Designing a minibinder against a DUF5655 domain-containing protein from a Candidatus Lokiarchaeota archaeon

Target sequence: MEDKYSDTIQKEIEVINRYLTQWDNLFSKEIKYYAEGWSVNLREKTIYPRYIVIFKAYNQNSFSIKSFEIHNNLIGKEHYKDLYFIDNITSLDALLGEIKNIFYGKDILSSVKNEHFKT

Starting binder sequence: MSIARRFFRRFMRVLRKLDDELSRQGIKLSSSESVASVVADILFSNDVKDKDDDEVVDALMEYIRREQRRQ

Predicted complex (target, then binder):
Amino acid sequence: MEDKYSDTIQKEIEVINRYLTQWDNLFSKEIKYYAEGWSVNLREKTIYPRYIVIFKAYNQNSFSIKSFEIHNNLIGKEHYKDLYFIDNITSLDALLGEIKNIFYGKDILSSVKNEHFKT
Amino acid sequence: MSIARRFFRRFMRVLRKLDDELSRQGIKLSSSESVASVVADILFSNDVKDKDDDEVVDALMEYIRREQRRQ
């Protein structure tokens, strides 16, 4: 097996990373590698940040996106909030489209959900 | 269950427990650290793959305390 697998990952990360730079003023980003896959982690630059995690398993040809909030523990307030999960994004182009919908779409969560939660 | 769904299900469960414990102990992470990143790094390493969630949270708490002592 050639090392093209690793090169393919680097190319995908480079495309995603470059596309995300337009939002560097709003989100910090970090690339992480795990035993089962890799992720691009976005953290909103506020005191109550949203987190957006783009994930791909090494042995699958699809992306997923998970979003959530974690707040400081405030008495009588929920400090965790599950926002959405988008699975089965089957191409890099589709992923960039989902990212665009997240950042520019105003009411699009339900339409994004319809493209990938059909399992 | 897809690998991604299983990954995020456990990730979110552990993250929730860790955030609760940090809040309970009054521990605040520095602005340069990401709770999500710390959880992901530890949770999906080979060292904790077979541990239950409470054991993982304890390991994460010890890691965090150690990092804060170094600062």

All structures and outcomes described here are model predictions, not experimental measurements.

The first mutant changes the binder from L to I at position 15 and from E to D at position 33, and predicted affinity is essentially unchanged. In the first helix, I15 rests against target I70 as the leucine does. In the loop, E33 only grazes target R43, whereas D33 forms a salt bridge with it and a backbone hydrogen bond to target Y51. These contacts bring no net gain, so the starting design stays.

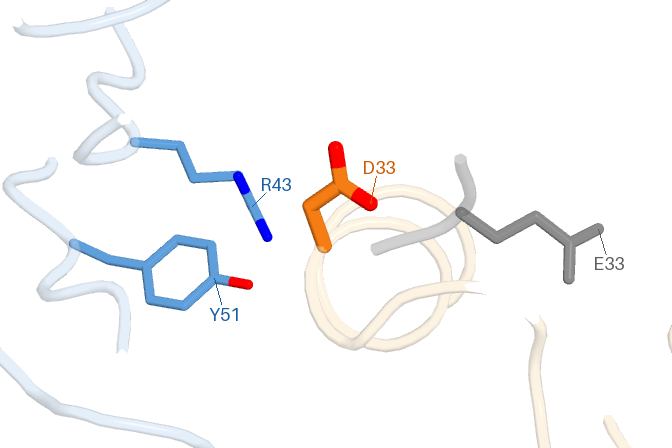
E to D at position 33 near target R43 and Y51, with the old binder laid onto the new pose, the old side chain gray, the new one orange and target residues blue. The close-ups each come from a single predicted structure, whose polar contacts are dashed; the description keeps to bonds found in a majority of the models.

Replacing F with L at position 8 and D with A at position 19 is predicted to make binding worse. Binder F8 lies against target V53, F55, K66 and F85, and binder D19 hydrogen-bonds to target H79. The mutant cannot be placed reliably. Leucine may underfill the space the ring occupies, but the lost polar group could also matter.

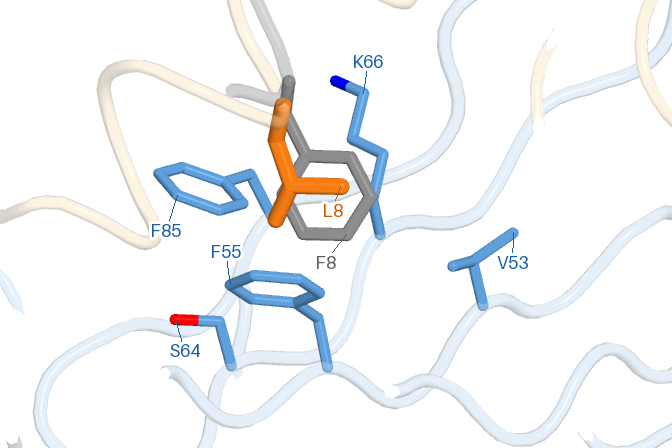
F to L at position 8, with target V53, F55, S64, K66 and F85.

With D to S at position 19 and A to P at position 36, predicted affinity rises. S19 gives up the hydrogen bond to target H79 and touches target I70. In the second helix, P36 keeps alanine's contact with target Y51 and also reaches target F68, plausibly because a proline ring sits well against aromatics. Binder S31 gains a backbone hydrogen bond to target R43. Neither replacement can take sole credit, and both carry forward.

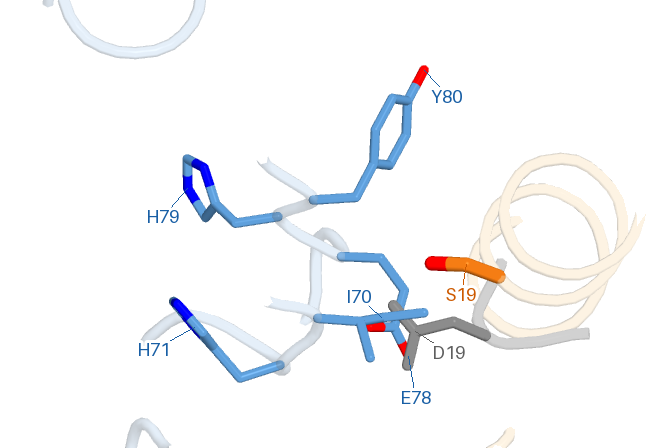
D to S at position 19, with target I70, H71, E78, H79 and Y80.

A to M at position 4, together with K to E at position 28, is expected to reduce affinity greatly. Binder A4 sits against target F55, while loop residue K28 only brushes target N72. No dependable binding mode emerges. Methionine may be too large for alanine's place, though the charge reversal cannot be excluded.

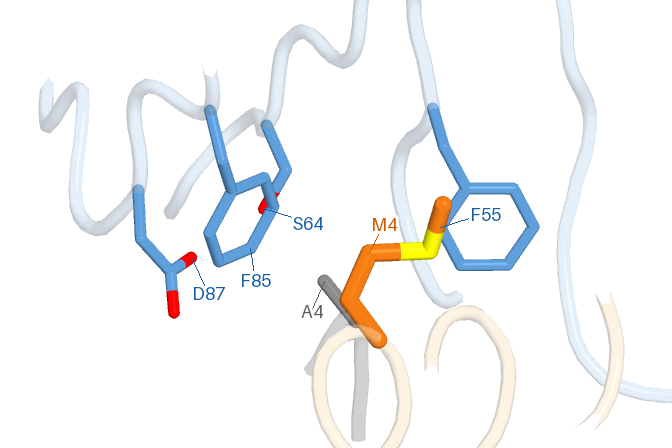
A to M at position 4, with target F55, S64, F85 and D87.

The mutant with F to D at position 7 and F to Y at position 11 is far inferior by the score. Binder F7 meets target Y34 and F55, and binder F11 meets target F68. The new arrangement is uncertain, but putting a charge against aromatic rings is probably more costly than adding a hydroxyl.

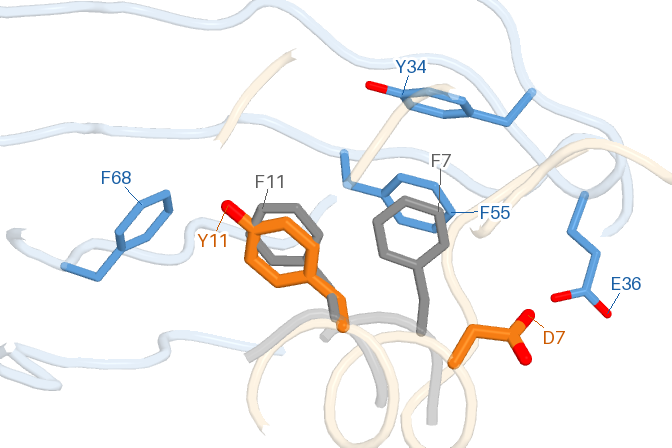
F to D at position 7 and F to Y at position 11, laid onto the earlier design's pose, with target Y34, E36, F55 and F68.

Predicted affinity falls with F to Y at position 7 and D to M at position 41. Y7 leaves target Y34 and F55 to hydrogen-bond with target E36. M41 loses aspartate's salt bridge to target K32 and makes only slight contact with target Y34. Either loss could outweigh the gains elsewhere, where binder R16 hydrogen-bonds to target Y80 and binder P36 reaches target I70.

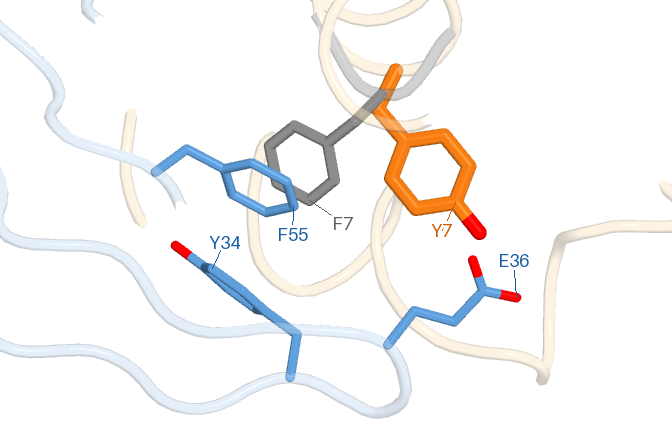
F to Y at position 7, with target Y34, E36 and F55.

A mutant carrying A to L at position 4 and S to H at position 32 is predicted to bind much worse. It has no trustworthy placement on the target. Binder S32 hardly engages target R43, so suspicion falls again on enlarging binder A4 next to target F55, although this replacement is not tested alone.

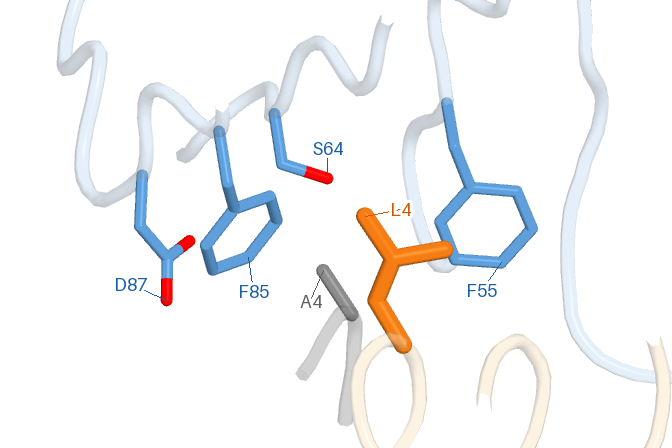
A to L at position 4, with target F55, S64, F85 and D87.

Combining F to Y at position 11 with E to W at position 33 leaves predicted affinity about level. Y11 retains the contact with target F68, while W33, replacing a loosely engaged glutamate, hydrogen-bonds to target R43 only through backbone. The apparent tolerance of Y11 suggests that binder D7 causes the earlier large drop. The best design so far stays unchanged.

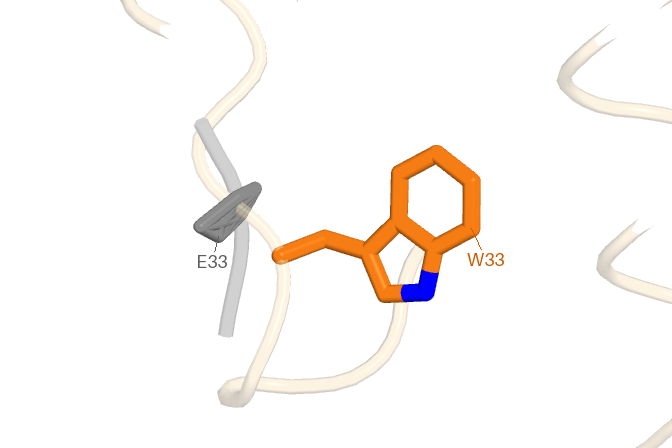
E to W at position 33, with no target residue close enough to be drawn.

I to Y at position 3 and E to Q at position 33 are expected to have little effect on affinity. Binder I3 touches target E36, A57 and Q60, whereas Y3 hydrogen-bonds to that glutamate and leans on target F55. Q33 remains peripheral. Binder F44 gains contact with target F55, but binder F7 loses both it and target Y34. Gains and losses may cancel, and neither replacement is kept.

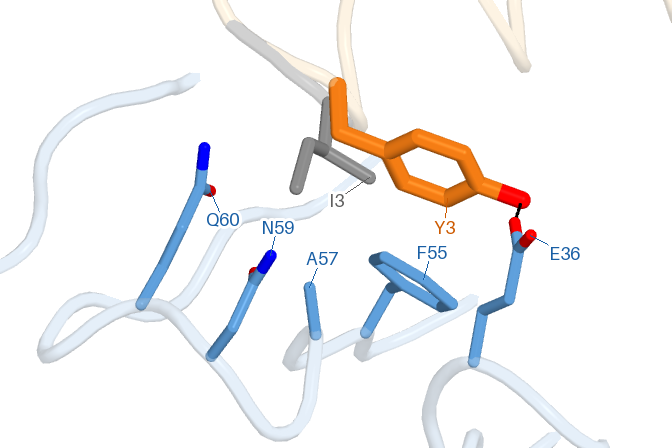
I to Y at position 3, with target E36, F55, A57, N59 and Q60.

The mutant with R to Y at position 5 and S to V at position 23 is comparable by the score. Y5 lies on target F85, as the arginine does. Where S23 skims target G76 and E78, V23 settles against target L74 and H79, and binder P36 adds target I70. The extra packing yields no clear predicted benefit and is not carried forward.

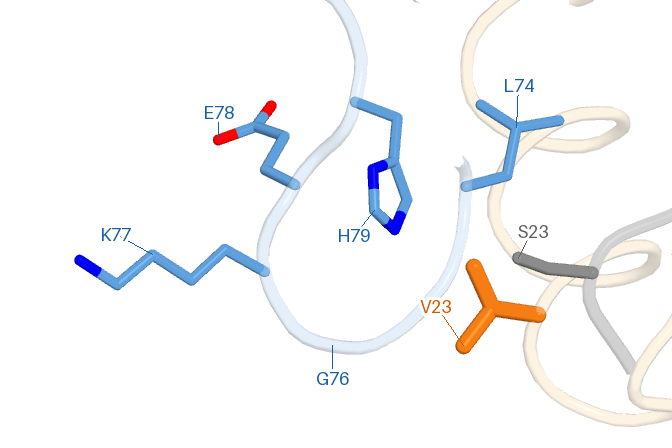
S to V at position 23, with target L74, G76, K77, E78 and H79.

L to E at position 22 and N to G at position 46 are expected to enhance affinity. Their own contacts do not explain this: position 22 has no stable target partner before or after, and G46 loses a faint contact with target A35. The binder shifts, however, bringing its A4 to target F85, M12 to target D82 and L15 to target Y80. Binder I3, F7 and R16 lose packing with target Q60, Y34 and Y80, respectively. The effect may be indirect, and this becomes the best design so far.

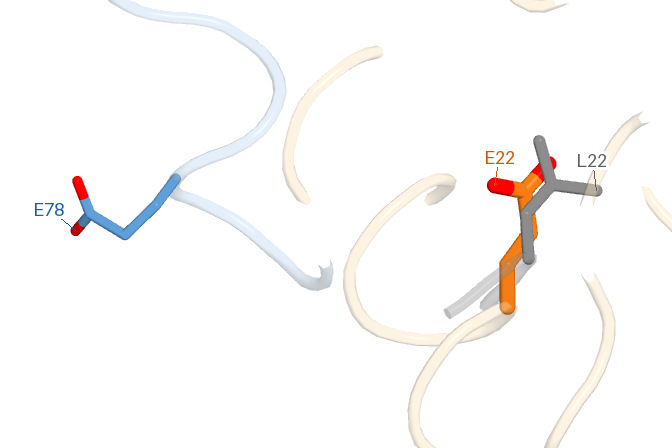
L to E at position 22, with target E78.

With L to R at position 15 and E to Q at position 33, predicted affinity falls steeply. In the shifted pose, binder L15 nestles against target F68 and Y80, and binder E33 forms a salt bridge with target R43. The mutant's position is unresolved. Arginine probably suits the aromatic patch poorly, and glutamine cannot form the salt bridge.

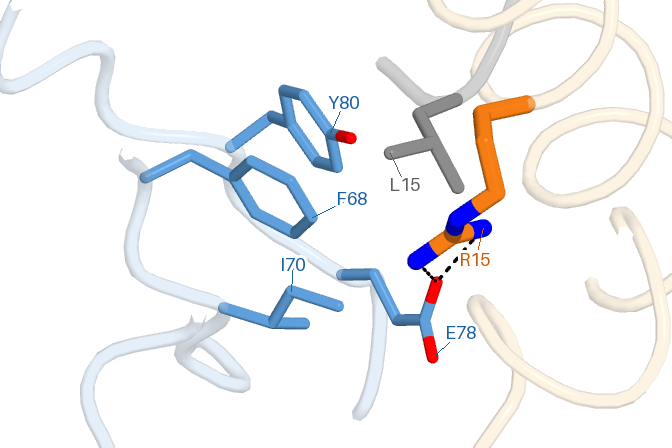
L to R at position 15, with target F68, I70, E78 and Y80.

Pairing L to R at position 15 with E to R at position 33 is predicted to make binding far worse. R15 trades the aromatic contacts for a salt bridge with target E78, while R33 puts a like charge beside target R43. Binder A4 loses target F85, and binder R16 loses target K77 and Y80. The new salt bridge apparently cannot offset the lost packing and the repulsion.

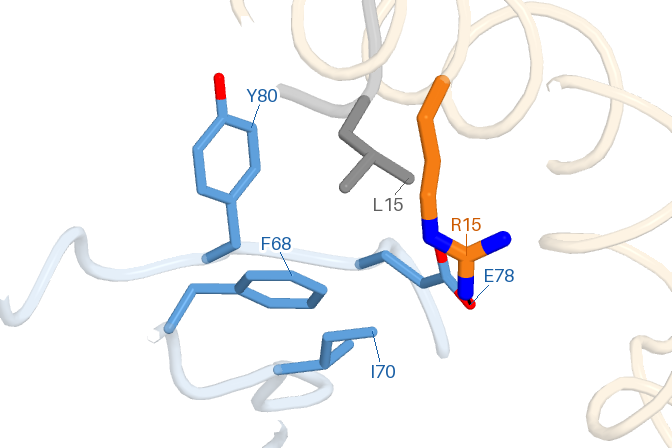
L to R at position 15 in the mutant carrying R33, with target F68, I70, E78 and Y80.

A to I at position 4 with L to V at position 15 gives a mutant far inferior by the score. Its placement is too uncertain to interpret. Isoleucine may crowd target F55 and F85, and valine may fall short of target F68 and Y80. Both residues also favor helices less than those they replace.

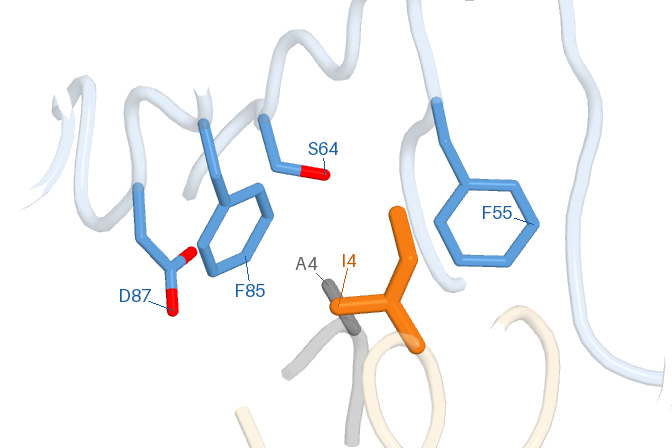
A to I at position 4, with target F55, S64, F85 and D87.

The mutant with F to L at position 7 and A to Q at position 40 is predicted to bind better. Binder F7 touches target E36 in the shifted pose, whereas L7 meets the more compatible target F55. Q40 keeps alanine's contact with target Y34 and adds hydrogen bonds to it and to target S39 and N41, as an amide is well suited to do. Binder R6 gains a salt bridge with target E36 and binder D41 engages target Y34, although binder E33 loses its salt bridge. Both replacements are kept, and their separate contributions are unknown.

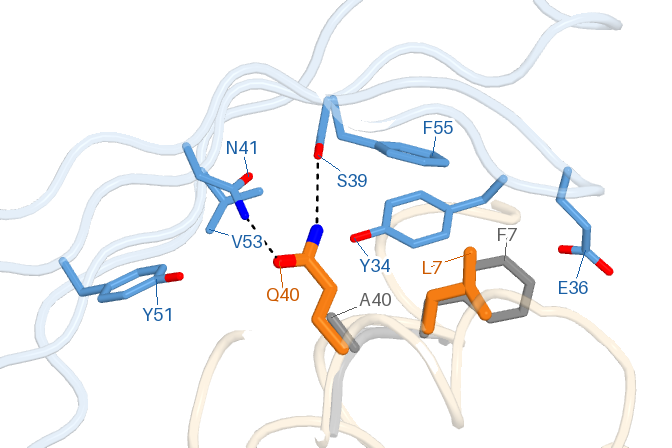
A to Q at position 40 and F to L at position 7, with target Y34, E36, S39, N41, Y51, V53 and F55.

Predicted affinity holds roughly steady with D to K at position 20 and S to F at position 30. K20 loses aspartate's contacts with target G76 and K77, and binder R16 and S19 also let go of that stretch. F30 stays marginal, like the serine, grazing target E78. These edge contacts seem dispensable, and the best design so far stands.

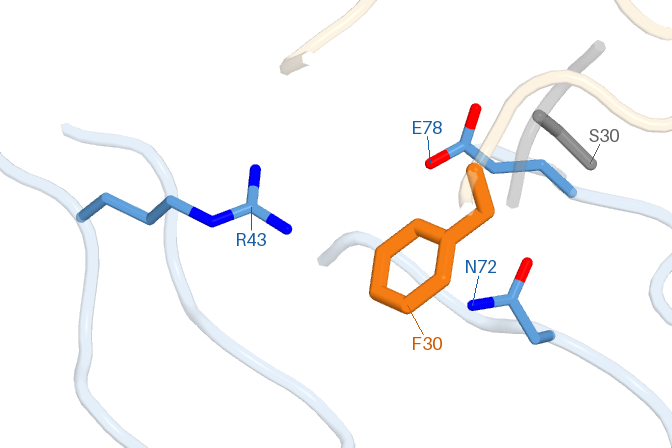
S to F at position 30, with the old binder laid onto the new pose, near target R43, N72 and E78.

The best design overall carries L7, S19, E22, P36, Q40 and G46. It is predicted to bind far better than the starting design, with a confidently modelled interface.

Final binder sequence: MSIARRLFRRFMRVLRKLSDEESRQGIKLSSSESVPSVVQDILFSGDVKDKDDDEVVDALMEYIRREQRRQ

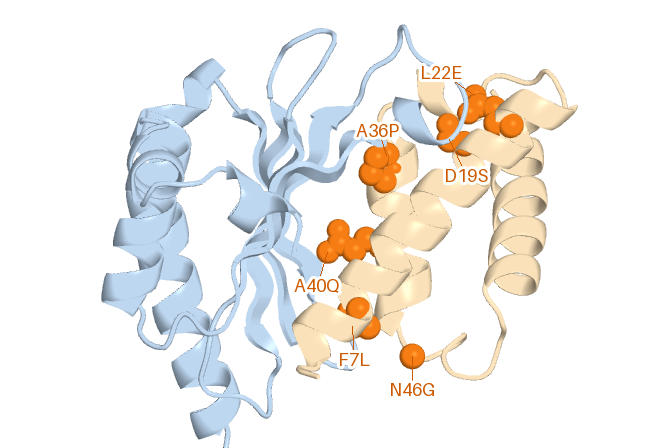
The final complex, with the target pale blue, the binder pale orange and side chains that differ from the start as orange spheres.

The predictions favor a nonpolar first-helix face against the target's strands, though every inference rests on paired replacements. On the binder, they favor a small A4 against target F55 and F85, a nonpolar L7 against target F55, and an aromatic F8 among target V53, F55, K66 and F85. Binder F11, M12 and L15 cover target F68, with L15 also reaching target Y80. Tyrosine appears acceptable at position 11, and isoleucine at position 15 in the starting pose.

On the second helix, the predictions favor a compact P36 against target Y51 and F68, a hydrogen-bonding Q40 beside target Y34, S39 and N41, and an acidic D41 facing target K32. Binder positions 3, 5, 20, 23 and 30 look more permissive, as does 33, apart from a possible penalty for positive charge near target R43. The replacements to avoid, as modelled, are bulk at position 4, aspartate or tyrosine at 7, a smaller side chain at 8, and arginine or valine at 15.